# A nanobody on the helices of kinesin light chain

The surface covered by this nanobody was a run of helices and short connecting loops on kinesin light chain from Rotaria magnacalcarata, in a sequence that may represent just one domain. All the structures and binding outcomes that follow came from computation, and none was measured.

The target sequence: MCKLMLKVGHFDQAEKLYSILLENASNNSDAVHIYHQLGWLKNDQGKYEEAVSFYKKHLRIKRKTLPGDDASLTNTYNSTAGVYENMGKYSKELEFYQKSLKISEKTMPPNHPDLTTSYNNIGLVYRKMGEYSKALSYLEKALIILRKSFPSTHPSIKNMTTGIEVKKKL

The starting nanobody: QVQLVETGGGLVQPGGSLRLSCTASGFSLRLYATTWYRQAPGKQRELVAVILGRTGITNYTDSVRGRFTISRDNTKNMVYLQMNSLKPEDTAVYYCNVPGLGSWGQGTQVTVSS

Computed backbone of the complex, before any changes:
């Protein structure tokens, strides 16, 4: 129901329904889910400070019941970073992607595909900040993992590296 | 709740085309690498295609390169797999996945037979 309302642009109705569900939440697991959905909704509405606030409430509850390096925190860190990207606050965006990467590097085997998400996101933040050498370093880490998962070299992977190198020379 | 739902499978003759769709909820696809996998009967699940988050950089396994195209619509929060020039060896259940975020769904069956 709430997903359908968001799909057809009934954000006020979806927000109202989530607020009612939050009042009637029977446990922290339900409340945590609702906070995440409200963060998503507010971000989609362009209400970025409210979106961050809801994601922080979600994190606060999860950190009380989970270790600080629990893998389930990565989605919320990435979502929070996405809100800071929309606000143009790239240092904050980077901070939250780095929190996600720290968890993934600790909980995943080396070269696990999940690491490509973090490396790609951090590389692009560095690119937006003008830190092209750092951007290239992180994007190359993502490409190494992709090459190991797909043995043959694909032209689009080479184009990514070439594009960064050209930008760096400018 | 993170969820991925695959649709668009079916029965098709060799040389035919299908377009698979993957709908995501509970997270933004543009922030993640998204992968198509397939599993033929009695075989291990294999990587087919990947699209990186914001860059949109793609890669493919050799057996589908030039025939399959992965793409994304960030406004609909969807990833697609356009499959052209289908062969009997493409017969499998196809899954989309964001590694480490969600459970595997039931997938969508693609059957290529004459």
């Amino acid at each position: 129901m709430c997903k359908l309302m968001l799909k057809v642009g009934h954000f006020d109705q979806a927000e109202k329904l989530y607020s009612i569900l939050l009042e009637n939440a029977s446990n922290n697991s339900d409340a945590v889910h609702i906070y995440h959905q409200l963060g998503w909704l507010k971000n989609d509405q362009g209400k970025y400070e409210e979106a961050v606030s809801f994601y922080k409430k979600h994190l606060r509850i999860k950190r009380k019941t989970l270790p600080g390096d629990d893998a389930s925190l990565t989605n919320t860190y990435n979502s929070t970073a996405g809100v800071y990207e929309n606000m143009g606050k790239y240092s904050k965006e980077l901070e939250f992607y780095q929190k996600s990467l720290k968890i993934s590097e600790k909980t995943m085997p080396p070269n696990h595909p999940d690491l490509t998400t973090s490396y790609n996101n951090i590389g692009l933040v560095y690119r937006k900040m003008g830190e092209y050498s750092k951007a290239l370093s992180y994007l190359e880490k993502a490409l190494i993992i992709l090459r190991k998962s797909f043995p043959s070299t694909h032209p689009s992977i080479k184009n990514m590296t070439t594009g960064i190198e050209v930008k760096k020379k400018l | 709740q993170v969820q991925l739902v695959e649709t668009g499978g079916g029965l098709v003759q060799p040389g035919g085309s299908l377009r698979l769709s993957c709908t995501a909820s509970g997270f933004s696809l543009r922030l993640y690498a998204t992968t198509w996998y397939r599993q033929a009967p009695g075989k291990q699940r294999e990587l087919v295609a990947v699209i990186l988050g914001r860059t949109g950089i793609t890669n493919y396994t050799d057996s589908v390169r030039g025939r399959f195209t992965i793409s994304r619509d960030n406004t609909k929060n969807m990833v697609y797999l356009q499959m052209n020039s289908l062969k009997p060896e493409d017969t499998a259940v196809y899954y989309c996945n964001v590694p480490g975020l969600g459970s595997w769904g039931q997938g969508t069956q693609v059957t290529v037979s004459s």

Residues are numbered sequentially along each chain, without an antibody numbering scheme.

At the start, the binder's CDR1 lay along a polar stretch, where Y32 hydrogen-bonded to the target's N75 and N78, and R30 formed a salt bridge with the target's E85. CDR2 and nearby framework residues covered the target's hydrophobic L146 and F150, while CDR3 met its P113 and D114. A script chose the substitutions, and each trial was built on the current lead and compared with it.

## Trial 1

I57T+P99V+L101V, spanning CDR2 and CDR3, weakened the modelled interaction, and the starting design stayed in place. The original side chains had rested against the target's M160, P113 and N75, respectively. The variant could not be placed reliably, so neither its contacts nor the responsible substitution could be identified.

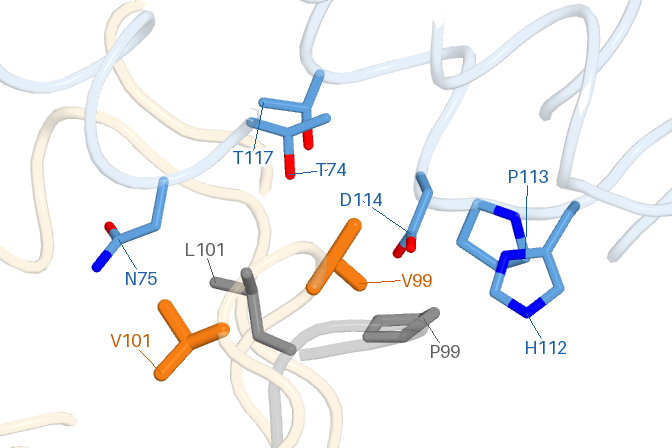
P99V and L101V near the target's N75, P113 and D114, with old side chains in gray, new ones in orange and target residues in blue. The close-ups each come from a single predicted structure, whose polar contacts are dashed; a bond that most other predictions lack is treated as absent in the text.

## Trial 2

With S28G+A33S+P99N, the modelled interaction grew stronger, and the variant became the current lead. In CDR1, position 33 kept its backbone hydrogen bond to the target's T117, and the new serine added a bond to T116, plausibly because a small hydroxyl suits a neighbouring threonine. In CDR3, N99 lay against the target's D114, whereas proline had met P113. Position 28 only grazed the target's W40 either way. No single substitution could yet take the credit.

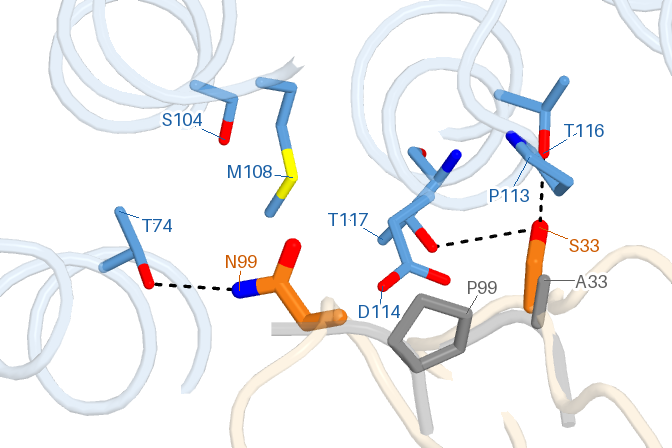
P99N and A33S beside the target's P113, D114, T116 and T117.

## Trial 3

G28S restored the original CDR1 serine and strengthened the modelled interaction, so it was carried forward. Contact with the target's W40 remained marginal and did not explain the gain. Elsewhere, the binder's R54 recovered a hydrogen bond to the target's Y97, and N99 gained a backbone bond to T117. Serine may have steadied a loop that glycine left flexible. The improvement over the start now rested on A33S and P99N together.

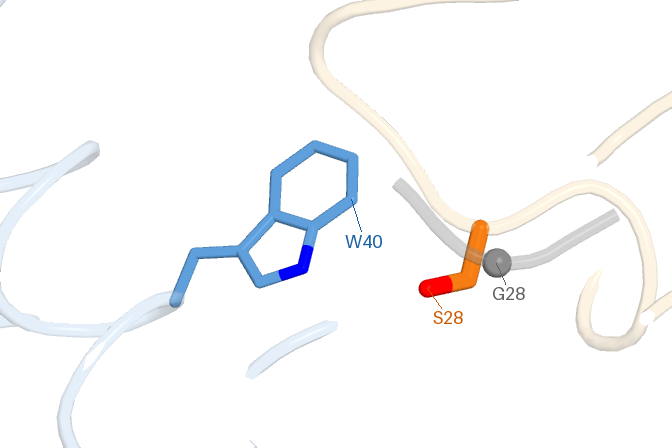
G28S next to the target's W40.

## Trial 4

L31N+G56D+N99Q left the modelled interaction essentially unchanged and was not kept. CDR1 position 31 still bonded to the target's N121 through its backbone, which needs no particular side chain, and CDR2 position 56 stayed clear of the target. The binder's N99 had engaged the target's P113, D114, T116 and T117, but the longer glutamine kept only the backbone bond to T117. New contacts from the binder's S25 and F27 to the target's W40 may have compensated.

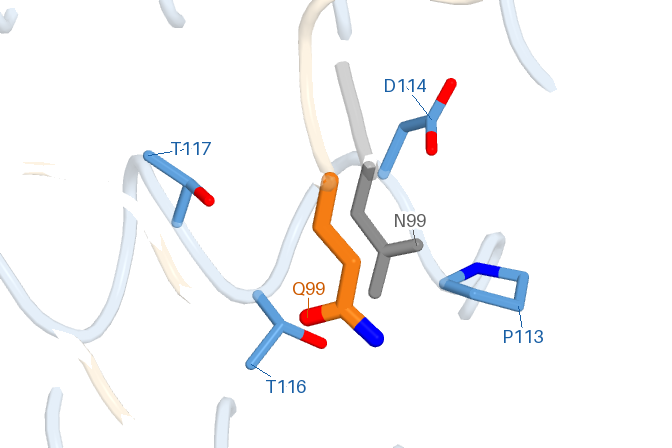
N99Q with the target's P113, D114, T116 and T117.

## Trial 5

After I57Y+G100T, the modelled interaction was weaker, and the current lead stood. In CDR2, isoleucine had only brushed the target's G163, while tyrosine settled against M160. In CDR3, T100 kept the backbone bond to the target's D114 and added a bond to that residue's backbone. However, the neighbouring binder residue N99 lost its hydrogen bonds to P113, T116 and T117. A branched residue in place of glycine may have strained the loop, though the tyrosine could also have been responsible.

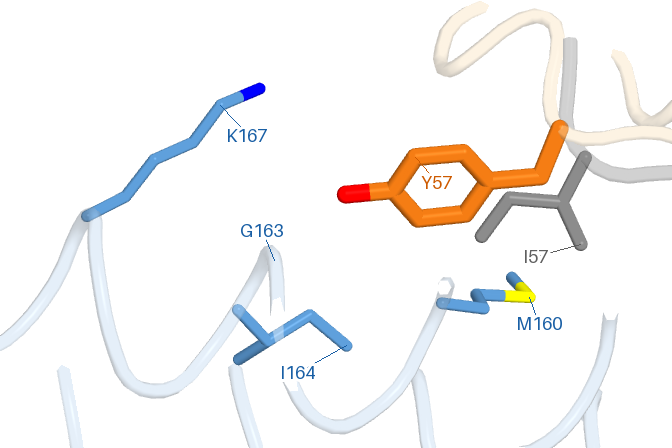
I57Y near the target's M160, G163 and I164.

## Trial 6

L31S+S33Q+N97R produced a weaker modelled interaction and was set aside. Both CDR1 positions kept their hydrogen bonds, 31 to the target's N121 and 33 to T116 and T117. In CDR3, the binder's R97 turned a glancing contact with the target's D114 into a salt bridge. Meanwhile, the binder's T55 lost its bond to N120, and N99 came away from P113. The larger side chains may have crowded the interface, outweighing the charge pair.

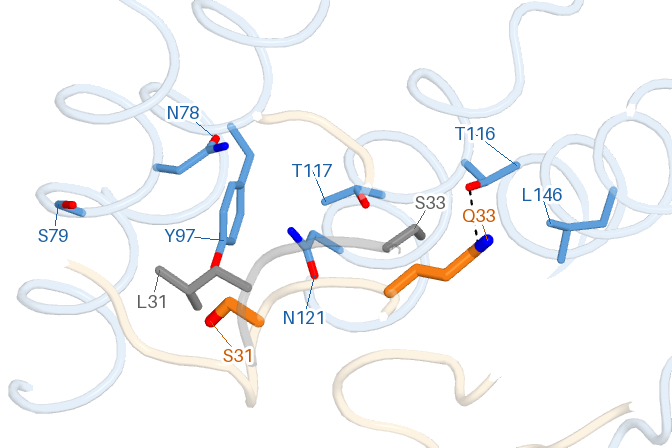
L31S and S33Q among the target's N78, T116, T117 and N121.

## Trial 7

G26P+R30K+G53K made the modelled interaction far weaker, and none of the substitutions was retained. In CDR1, G26 had bonded through its backbone to the target's N75, and R30 had paired with E85. In CDR2, G53 had sat at the edge of the target's N120. No dependable binding arrangement emerged for the variant. Glycine can take backbone shapes and fit spaces that proline and lysine cannot, so either replacement was suspect, but R30K could not be cleared.

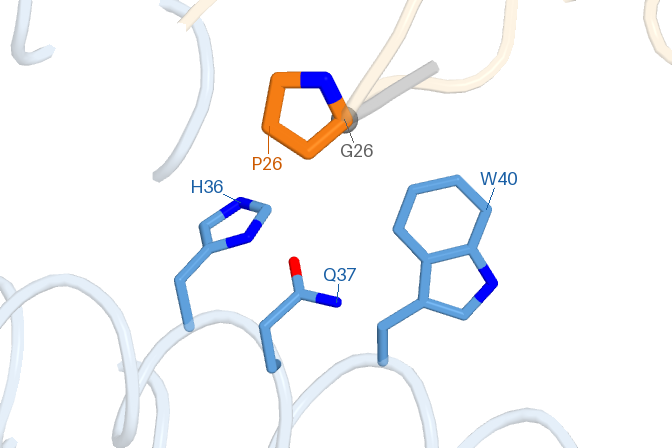
G26P near the target's H36, Q37 and W40, with the variant laid onto the earlier design's pose.

## Trial 8

N99A, alone in CDR3, made the modelled interaction far stronger and gave a new current lead. Asparagine had hydrogen-bonded to the target's P113 backbone, T116 and T117, whereas alanine simply nestled against D114. The binder's G100 and L101 also lost their contacts with D114 and N75, while N59 gained one with L146.

A tally of contacts would have pointed the other way. Burying an amide costs it its bonds to water, and asparagine may not have repaid that cost here. A small methyl group may also have let the binder sit more comfortably.

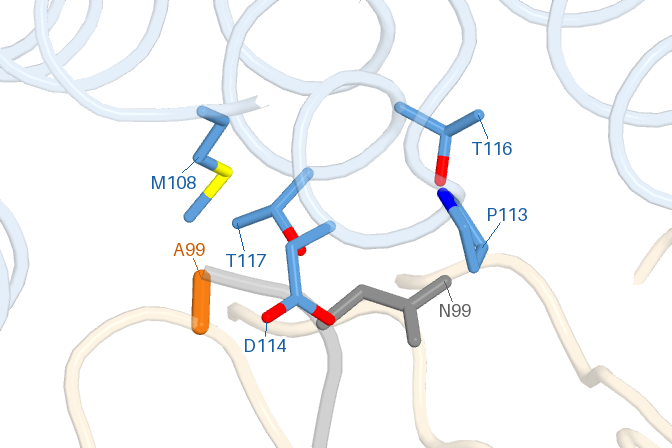
N99A beside the target's P113, D114, T116 and T117.

## Trial 9

The modelled interaction strengthened with T34V+G56D, and both substitutions were carried forward. Neither CDR1 position 34 nor CDR2 position 56 touched the target consistently, before or after, so the effect was probably indirect. The binder's G53 gained a backbone bond to the target's N120 as T55 lost its own bond there. R54 settled against N120 and no longer lay close to the target's like-charged K128. G56D had also appeared in the neutral trial 4, but in different company, so the credit stayed with the pair.

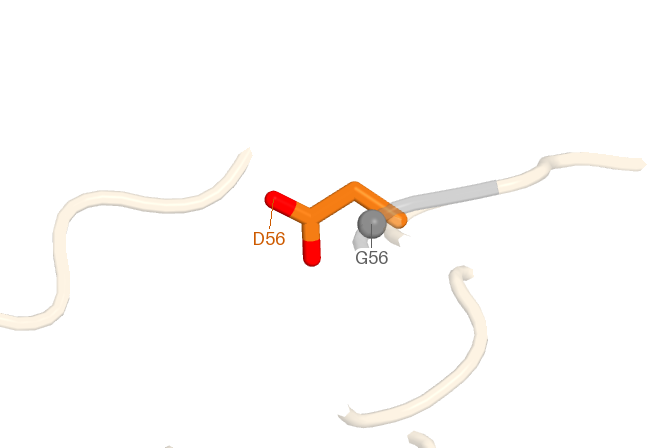
G56D, with no target residue close enough to be drawn.

## Trial 10

S33G weakened the modelled interaction, so the current lead kept its CDR1 serine. Glycine preserved the backbone bond to the target's T117 but had no hydroxyl to offer T116. The binder's R54 also left N120 and again lay near K128. This lone substitution supported a real role for the serine side chain, probably through its hydrogen bond and perhaps through a steadier backbone.

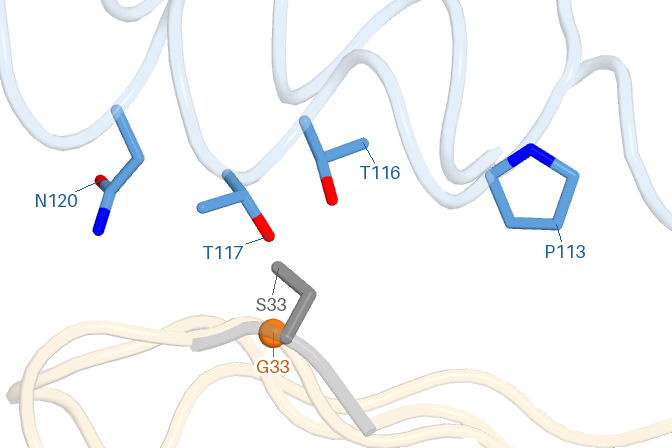
S33G with the target's T116, T117 and N120.

## Trial 11

N59Q made no appreciable difference to the modelled interaction and was not adopted. In CDR2, asparagine had bonded to the backbone of the target's L146 and leaned on L146 and F150. Glutamine kept only the F150 contact, and the binder's V50 also lost L146. The binder's R54 and T55 gained contacts with N121 and N120, which may have balanced the losses. The bond to L146 appeared dispensable.

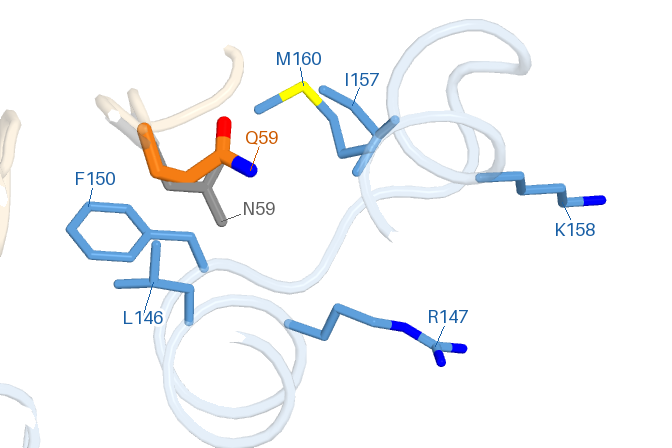
N59Q near the target's L146, R147 and F150.

## Trial 12

Under F27P+Y32M, both in CDR1, the modelled interaction became much weaker, leaving the current lead untouched. Proline pressed against the target's W40, which phenylalanine had only skimmed. Tyrosine had hydrogen-bonded to the target's N75 and N78 and rested on N78 and T117, but methionine found no lasting partner. The binder's L31 and S33 lost their backbone bonds too. Removing a ring with a polar tip was a plausible cause, although proline may also have distorted the loop.

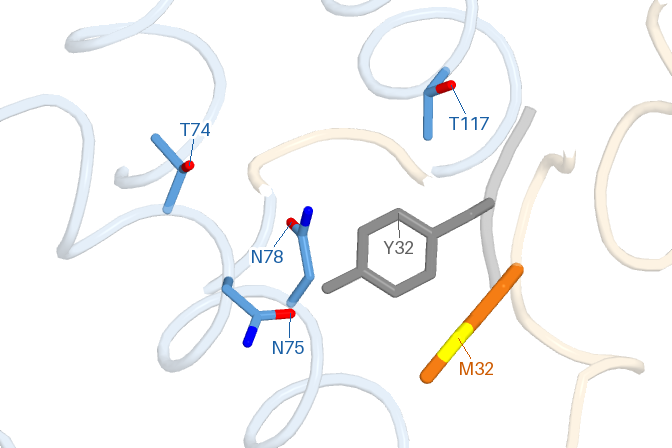
Y32M facing the target's N75, N78 and T117.

## Trial 13

S33H+I57H sharply weakened the modelled interaction and was dropped. The binder shifted on the target. Its CDR1 histidine pushed against the target's T116, T117 and N120, bonding to the T116 backbone but losing serine's backbone bond to T117. In CDR2, I57 had by now been resting on the target's L143, E165 and K169, whereas histidine met S156, N159 and M160. The binder's V50 also lost L146. One or both rings probably fitted the earlier arrangement poorly.

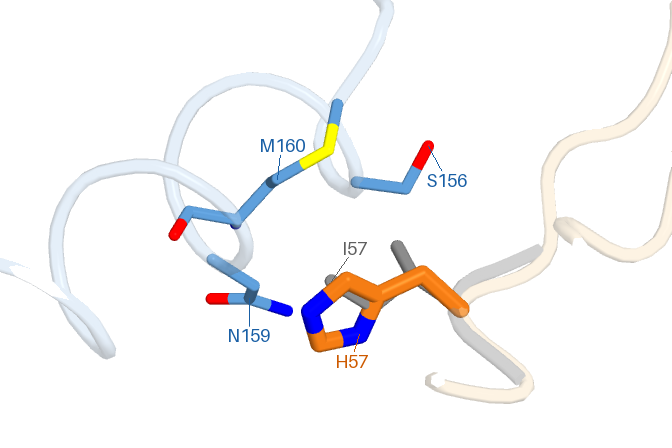
I57H near the target's S156, N159 and M160, with the old binder laid onto the new pose.

## Trial 14

With N59L, the modelled interaction weakened greatly, and asparagine stayed. Leucine gave up the bond to the target's L146 backbone but touched L146, F150, T153 and P155. The binder's V50, L52 and R54 lost contacts with L146, T116 and N120, respectively. Because glutamine had lost the same hydrogen bond harmlessly, that loss alone was an unlikely explanation. The branched, nonpolar side chain may instead have drawn CDR2 into a poorer position.

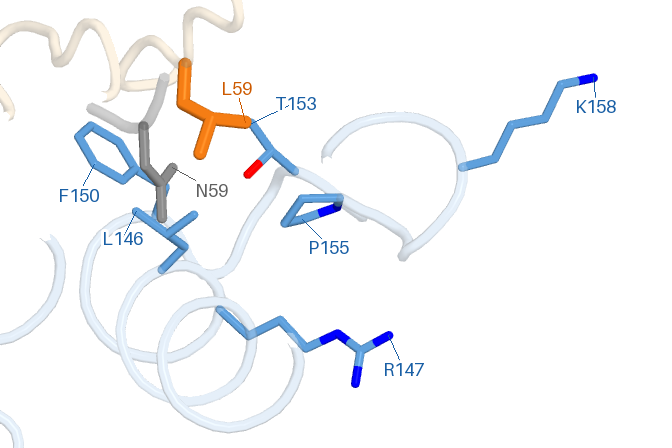
N59L among the target's L146, F150, T153 and P155.

## Trial 15

Y32H+T35L+G53K gave a far weaker modelled interaction and was discarded. In CDR1, Y32 had bonded to the target's N75 and N78, and T35 had lain against P113. In CDR2, the G53 backbone had bonded to the target's N120. The variant had no trustworthy placement, so its contacts offered no explanation. G53K had also featured in trial 7, with a similar result, but was never tested alone.

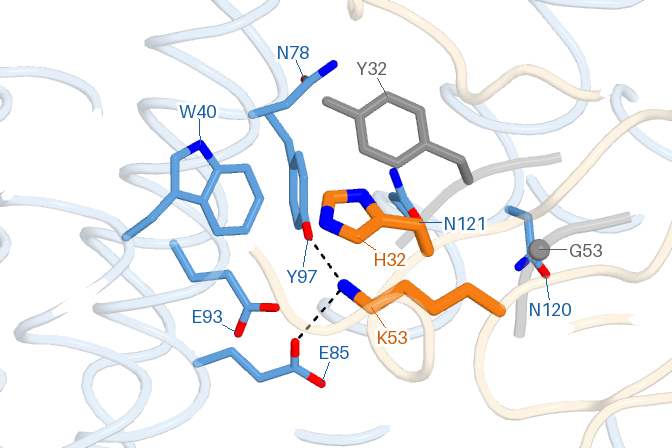
G53K and Y32H with the target's N78, E85, N120 and N121.

## Trial 16

F27Y, which added just a hydroxyl in CDR1, left the modelled interaction far weaker and was not kept. Phenylalanine had lightly touched the target's W40 and N75, while tyrosine lay firmly against H36 and N75. The binder's Y32 then lost its hydrogen bonds to N75 and N78, and new contacts from R30 to N86 and from R54 to E93 did not make up the difference. The new tyrosine seemed to have dislodged the existing one.

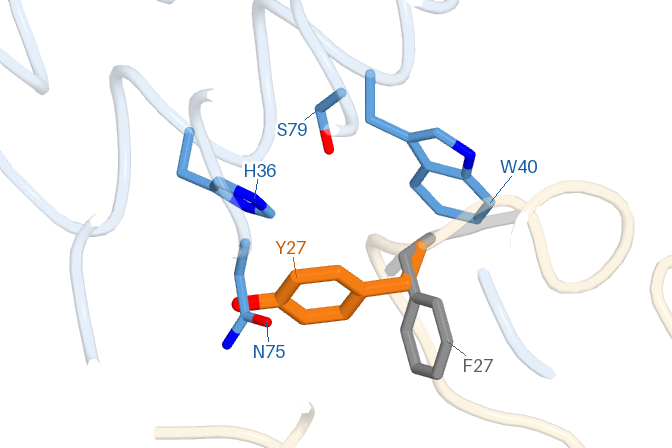
F27Y near the target's H36, W40 and N75.

## The resulting design and the target's preferences

The best design was the one from trial 9, carrying A33S+T34V+G56D+P99A. Its modelled interaction was far stronger than that of the start, and its interface was predicted with confidence.

The final sequence: QVQLVETGGGLVQPGGSLRLSCTASGFSLRLYSVTWYRQAPGKQRELVAVILGRTDITNYTDSVRGRFTISRDNTKNMVYLQMNSLKPEDTAVYYCNVAGLGSWGQGTQVTVSS

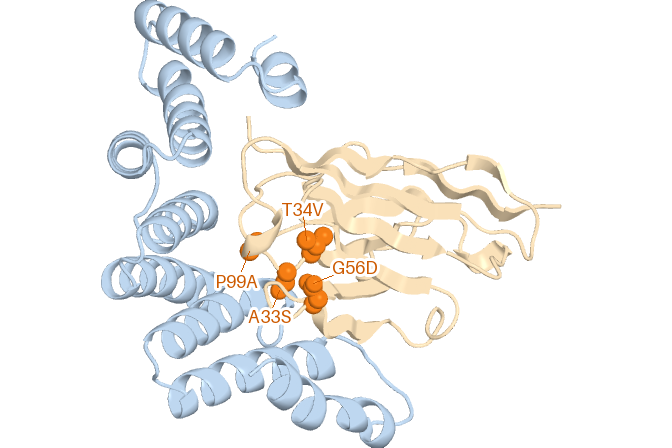
The whole final complex, with the target in pale blue, the binder in pale orange and side chains that differ from the start as orange spheres.

On the target's polar stretch, the predictions favored tyrosine at binder position 32, bonding to N75 and N78, with phenylalanine beside it at 27. Near the target's D114, T116 and T117, they favored small binder residues: serine at 33 and alanine at 99.

The binder's R30 and R54 supplied positive charge to the target's E85, while L47, V50 and L52 covered the hydrophobic patch around L146 and F150. These contacts persisted in the final model, though none was tested in isolation. At the edge of that patch, binder position 59 accepted asparagine or glutamine. Away from the contact surface, the predictions favored serine over glycine at 28, and V34 with D56 as a pair.

They argued against tyrosine at binder position 27, glycine at 33 and leucine at 59. Less certainly, since these came in combinations, they disfavored replacing Y32, putting bulky residues at 33 or 53, and swapping I57 for a ring. Above all, they favored small side chains where the fit was close, and disfavored new contacts that came at the expense of the binder's hold through Y32 and CDR2.